# Minibinder edits against a YdhG-like protein

The target is a YdhG-like domain-containing protein from Microbacteriaceae.

Target sequence: MTEIDDYIAAAPEATRERLTAVREVLLRCIPNGTEAFRYGMPAVMIDARHGLHYAHWKQHLALYPIYRGDETFEATVGPFRAKTDSVHFSHAQPLPLDVIELIATALAVRD

Starting binder: SENERKYRRLVRATDRAENLDQLEEISDSLPELLISVDGEGKDPELYRKLMALHRRVKALYKKLKREEAAAARQ

Predicted structure:
């Protein structure tokens, strides 16, 4: 999608690779998902109102929204939870693709 | 309502914002509220207000970004 491509291209060079990795994981883990550009950020939508949005900021990548899961989910995702319903992945740390896969997979099975 | 209270806090933060870091914090916080209000589908007026705030924050960010770039050339 042109807006998503433009968003990623406008990011700092190192952040572009991280955004591309997130995009690829989300598309793989949400097989019936449709890409969209919403609220100024890329998303993979499972229906008209629900999806997983991702953005880059100065200090981190963020994903929105991260619904509550079971005890195992929260043990894995909890360390990255921020604000009300987001997760933050610091640019100072390796991108935890396994956590992102868990989040994306959890969304895909809610429909 | 809690969503209306969150909206008003973001409006005040936007009114007070003086730099790109403050606008980023607001921009990182807006999606949670937009998604929640849109997902519930029960308050179209608040959703319109949030979309207007989103556009306002985006425009302000662009303005400050241009000013920062101009200052760096001087």
């Amino acid at each position: 999608m042109t807006e998503i491509d433009d968003y990623i291209a406008a990011a700092p060079e190192a952040t572009r690779e991280r955004l591309t990795a997130v995009r690829e994981v989300l598309l793989r883990c949400i097989p019936n998902g449709t890409e969209a550009f919403r609220y100024g950020m890329p998303a993979v939508m499972i229906d008209a109102r629900h999806g997983l949005h991702y953005a880059h900021w100065k200090q981190h990548l963020a994903l929105y929204p991260i619904y509550r899961g079971d005890e195992t989910f929260e043990a894995t995702v909890g360390p990255f939870r921020a604000k009300t319903d987001s997760v933050h992945f610091s640019h100072a740390q390796p991108l935890p693709l396994d956590v992102i896969e868990l989040i994306a997979t959890a969304l895909a099975v809610r429909d | 309502s809690e969503n209306e209270r969150k909206y008003r806090r973001l409006v005040r933060a936007t009114d007070r914002a003086e730099n790109l870091d403050q606008l980023e914090e607001i921009s990182d916080s807006l999606p949670e509220l937009l998604i929640s209000v849109d997902g519930e589908g029960k308050d179209p007026e608040l959703y319109r207000k949030l979309m207007a705030l989103h556009r306002r924050v985006k425009a302000l960010y662009k303005k400050l970004k241009r000013e920062e770039a101009a200052a760096a050339r001087q």

All structures here are predicted, and the effect of each edit is computed, not measured.

## The middle of the binder's second helix

Round 1 makes E32Y, and the complex is predicted to be looser than with the starting design. Binder Glu32 hydrogen-bonds to the target's loop backbone at Thr84, Asp85 and Ser86, and to the Ser86 side chain. Tyrosine bonds only to Asp85, probably because a hydroxyl cannot gather backbone NH groups as a carboxylate can. The start remains the current lead.

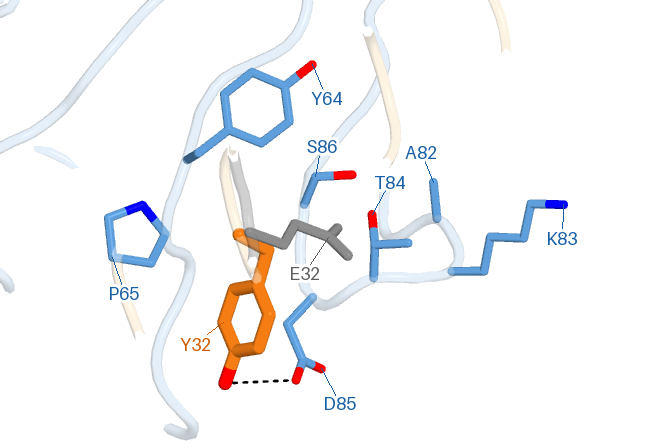
E32Y near target Thr84, Asp85 and Ser86, with the old side chain gray, the new one orange and target residues blue. These views use one predicted model apiece and draw its polar contacts as dashes; the text goes by what most predictions agree on, which may be fewer bonds.

In round 2, predicted binding after D28A+I35R is far weaker. Binder Asp28 hydrogen-bonds to target Trp57, His60, Tyr64 and His88, while binder Ile35 nestles among target Tyr39, His53, Tyr64 and Pro65. Burying arginine there could be costly, but the variant cannot be placed reliably on the target, and neither edit can be singled out.

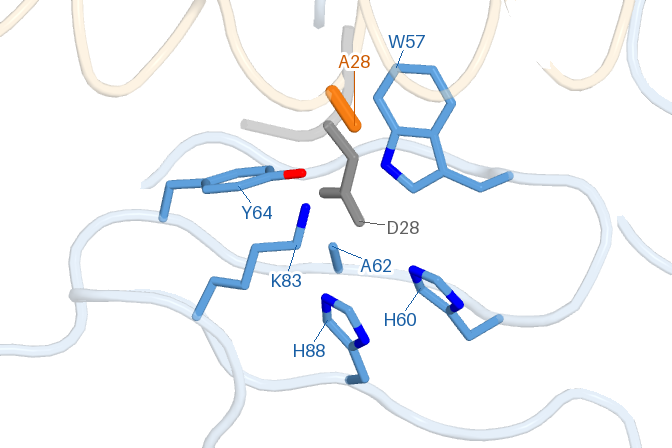
D28A with target Trp57, His60, Tyr64 and His88.

Round 3, D28L+H54L, is expected to destabilize the complex. Binder Leu28 trades aspartate's hydrogen bonds for nonpolar contact with target Trp57, His60 and His88. In the binder's third helix, Leu54 touches target Tyr39 as histidine did. The cost could come from leucine's fit at either site.

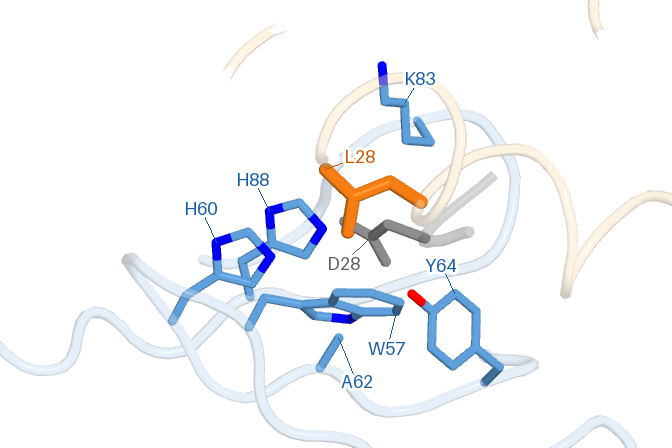
D28L beside target Trp57, His60, Lys83 and His88.

With E32L+H54Y in round 4, the modelled complex is looser than the current lead's. Binder Leu32 lies against the target's Thr84 loop without hydrogen-bonding to it, a plausible cause. Binder Tyr54 keeps the contact with target Tyr39, but binder Glu24 also lets go of target Trp57 and Lys58.

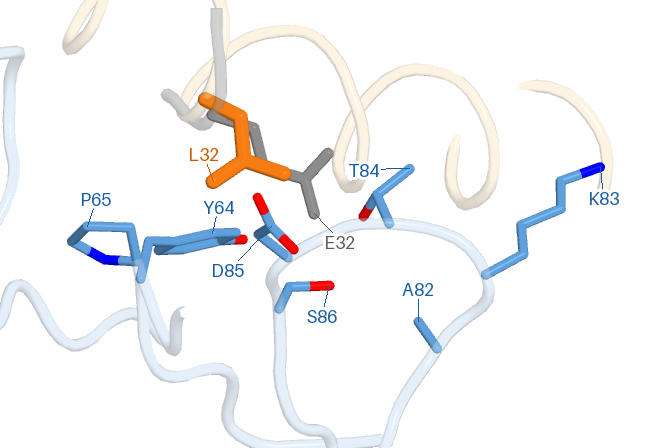
E32L near target Tyr64, Thr84 and Asp85.

Binding after round 5's D28M+S36R is predicted to be stronger. Binder Met28 rests against target Trp57 and His60, giving up aspartate's side-chain hydrogen bonds. Binder Ser36 had no consistent partner, whereas Arg36 reaches target Thr84 and forms a salt bridge with Asp85. That charge pair is an attractive explanation, though this round alone cannot separate the edits. Both carry forward in the current lead.

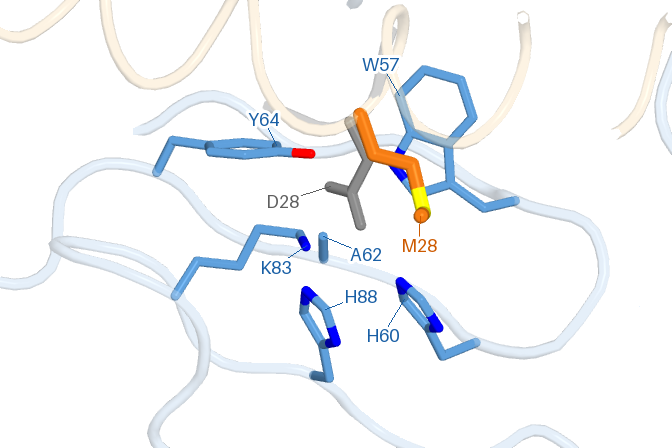
D28M among target Trp57, His60 and Tyr64.

Round 6 combines P31M+E32L, which destabilizes the predicted complex. Binder Pro31 touches only target Met41, and methionine extends that reach to Tyr39 and Trp57. Binder Leu32 again forfeits the loop hydrogen bonds, and the added nonpolar contact apparently does not make up for them.

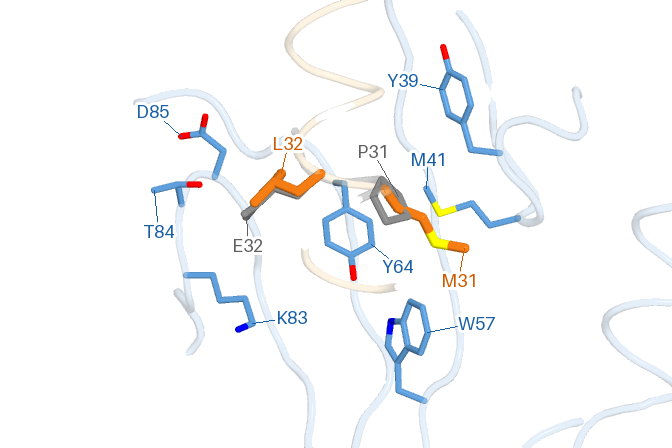
P31M+E32L with target Tyr39, Met41, Trp57 and Thr84.

The complex bearing E32Y+I35L, in round 7, is computed to be far looser. Binder Tyr32 merely leans on target Thr84, binder Leu35 loses isoleucine's contact with target Pro65, and binder Arg36 loses its salt bridge. Disturbing neighboring helical turns together may explain the size of the drop.

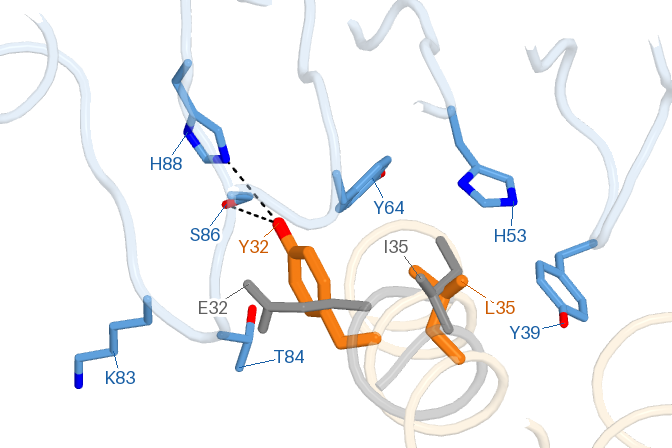
E32Y+I35L near target Tyr39, His53, Tyr64 and Thr84.

## Along the helix, between target Arg49 and Lys58

In round 8, predicted binding after D38Y is about the same. Binder Asp38 forms salt bridges with target Arg38 and Arg49 and hydrogen-bonds to Tyr39. Tyrosine instead lies against both arginines and keeps the backbone hydrogen bond to Arg49. Aromatic rings pair well with arginine, which may offset the lost charge. The edit is not kept.

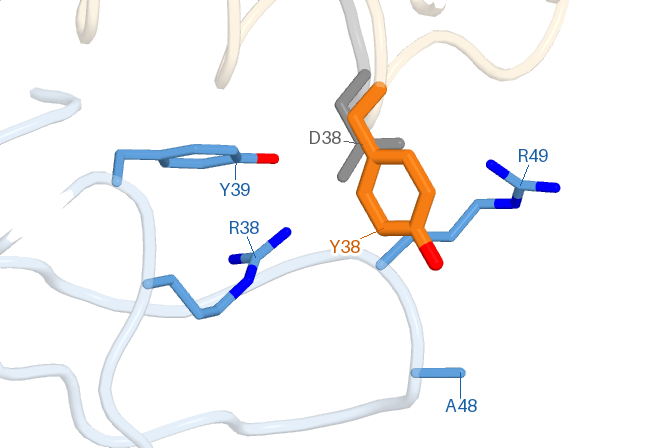
D38Y beside target Arg38, Tyr39 and Arg49.

Round 9's reversion, M28D, is expected to leave the complex essentially as stable. Binder Asp28 regains its hydrogen bonds to target Trp57, His60, Tyr64 and His88, perhaps only repaying the cost of stripping water from a charge. Since aspartate and methionine come out level, S36R probably supplied the gain in round 5. Met28 stays.

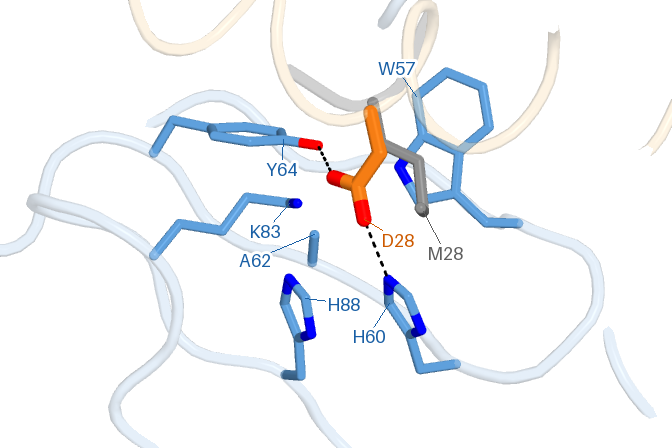
M28D among target Trp57, His60, Tyr64 and His88.

Round 10 makes E24D, and the modelled complex is far looser than the current lead's. Binder Glu24 lies along target Trp57 and Lys58 and hydrogen-bonds to the Lys58 backbone. Aspartate has the same charge but is one methylene shorter and holds no lasting contact, so reach appears to be what matters.

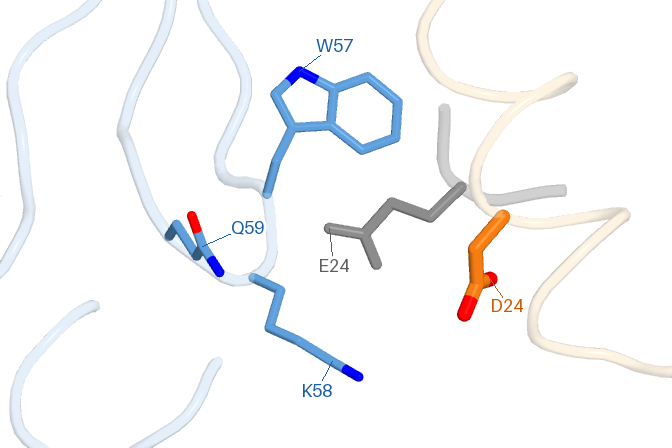
E24D near target Trp57, Lys58 and Gln59.

Binding after P31A, in round 11, is predicted to be stronger. Binder Ala31 only grazes target Met41, which proline sat against, so direct contact does not explain the gain. Proline strains a helix, and removing it may let the neighbors settle: binder Ser29 and Glu32 both pick up target Lys83. The edit joins D28M+S36R in the current lead.

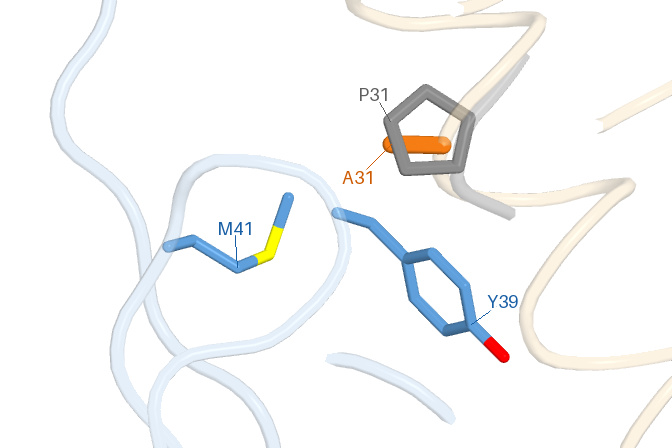
P31A with target Tyr39 and Met41.

Round 12, D38L+G39L, is expected to destabilize the complex greatly. Binder Leu38 loses the salt bridges and only brushes the target's arginines, lacking the close contact tyrosine made. Binder Leu39 meets target His50 and Tyr67, and its backbone hydrogen bond moves from target His50 to Arg49. Either the neglected arginines or the loss of glycine's backbone freedom could be responsible.

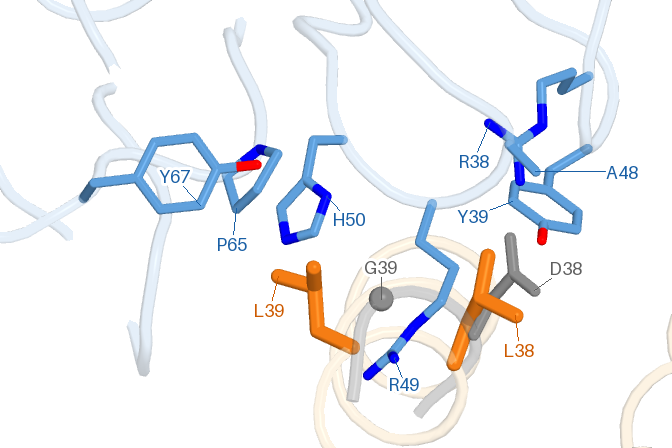
D38L+G39L near target Arg38, Arg49, His50 and Tyr67.

## Around target Tyr39, Trp57 and the Thr84 loop

With Y7M+H54F in round 13, the complex is predicted to be about as tight as the current lead's. Binder position 7, in the first helix, has no regular target partner with either residue. Binder Phe54 meets target Tyr39 as histidine did, one ring replacing another. Neither edit is kept.

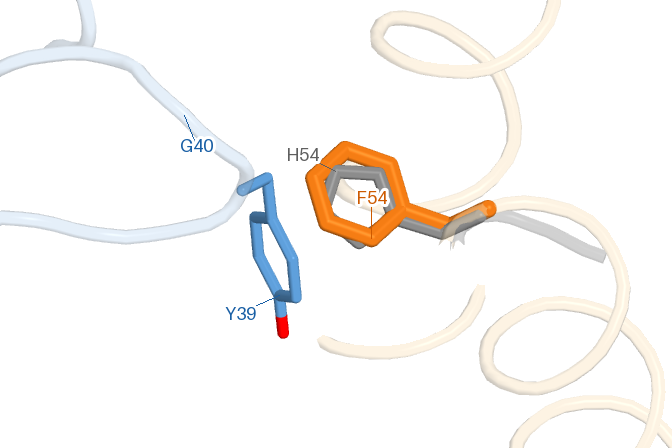
H54F beside target Tyr39 and Gly40.

In round 14, computed binding after L34K+D38S is far weaker. Binder Lys34 keeps leucine's contact with target Tyr39 and adds a hydrogen bond to its backbone. Binder Ser38 hydrogen-bonds to target Arg38 and Tyr39 but cannot form salt bridges. Removing an acid while adding a base probably suits this arginine-rich patch poorly.

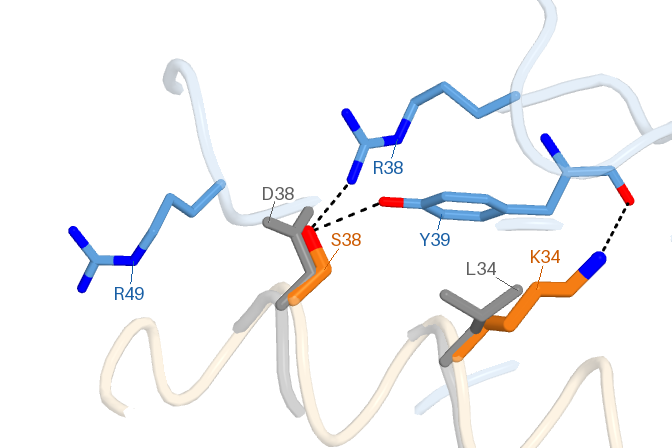
L34K+D38S with target Arg38, Tyr39 and Arg49.

Round 15's K6S leaves the predicted stability about unchanged. Binder Lys6 hydrogen-bonds to target Thr84, and serine makes no persistent contact. A bond from a flexible lysine may be worth little when water competes for it. The current lead retains Lys6.

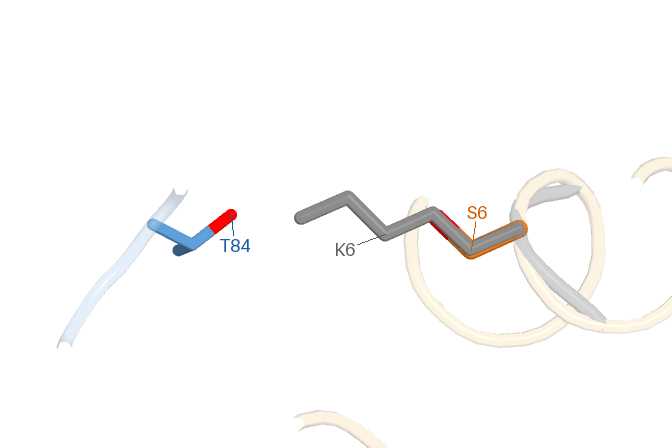
K6S near target Thr84.

The complex bearing E24V+R36Y, in round 16, is predicted to be far looser. Binder Val24 still touches target Trp57 but loses Lys58, and binder Tyr36 only skims target Asp85, where arginine formed a salt bridge. Binder Asp21 and Glu25 also lose their salt bridges to target Lys58 and Lys83, respectively. Earlier rounds suggest both edits contribute.

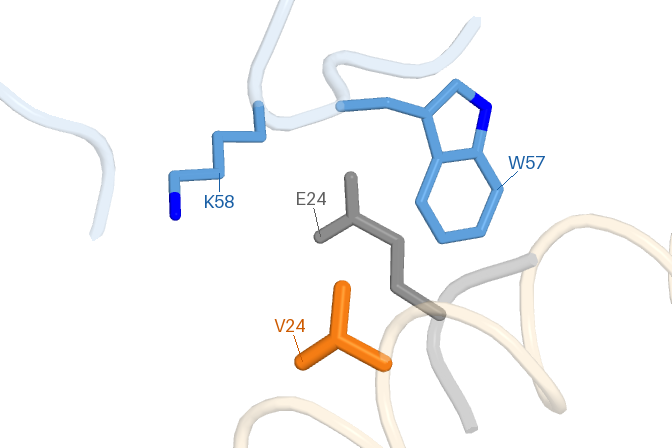
E24V beside target Trp57 and Lys58.

Binding after round 17's M28E+H54F is expected to be about the same. Binder Glu28 keeps methionine's contacts with target Trp57 and His60 and adds hydrogen bonds to His60 and His88, while binder Phe54 stays against target Tyr39. Polar bonds at position 28 again seem to bring no net benefit, and the current lead stands.

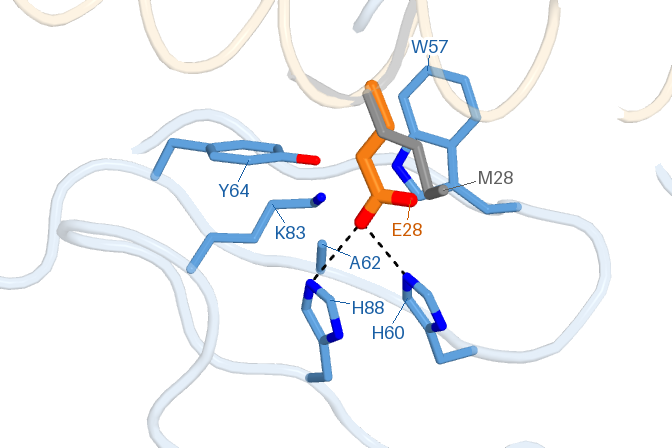
M28E among target Trp57, His60, Lys83 and His88.

Round 18 makes E32S+L34I, which destabilizes the modelled complex. Binder Ser32 touches only target Tyr64, apparently too short to reach the loop that glutamate held. Binder Ile34 preserves leucine's contact with target Tyr39, so position 32 is the likelier cause, though it is not isolated here.

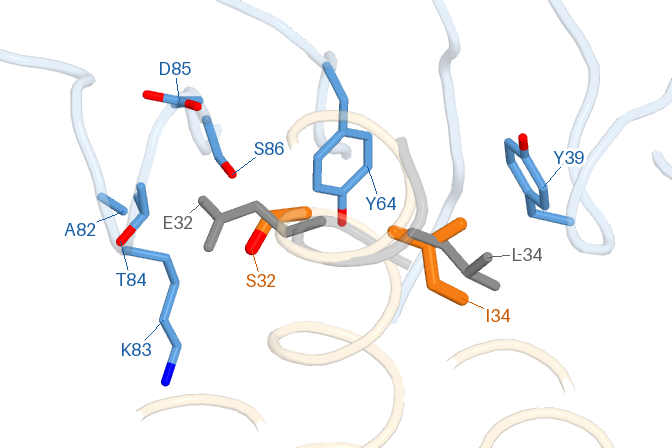
E32S+L34I with target Tyr39, Tyr64, Thr84 and Ser86.

## The interface as a whole

The best design of the series carries D28M+P31A+S36R and is predicted to bind far more strongly than the start, with a confidently modelled interface.

Its sequence: SENERKYRRLVRATDRAENLDQLEEISMSLAELLIRVDGEGKDPELYRKLMALHRRVKALYKKLKREEAAAARQ

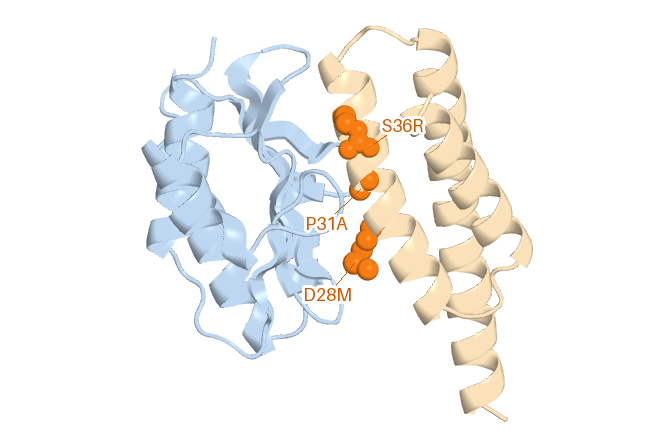
The final complex, with the target pale blue, the binder pale orange and side chains that differ from the start as orange spheres.

The predictions favor a binder whose second helix carries the interface, with glutamates at positions 24 and 32 that reach the target's backbone at Lys58 and along the Thr84 loop. They also favor arginine at 36, opposite target Asp85, and alanine over proline at 31. Position 38 should engage target Arg38 and Arg49, through either aspartate's charge or tyrosine's ring. Binder Leu34 and Ile35 supply nonpolar contact around target Tyr39 and, like binder Gly39, look worth keeping, although they are only ever edited alongside other positions.

There is more freedom at binder positions 6 and 7, at 28, where methionine, aspartate and glutamate fare alike, and at 54, where phenylalanine can stand in for histidine. The predictions disfavor shortening Glu24, replacing Glu32 with a side chain that cannot hold the loop, and leaving the target's arginines without an acidic or aromatic partner.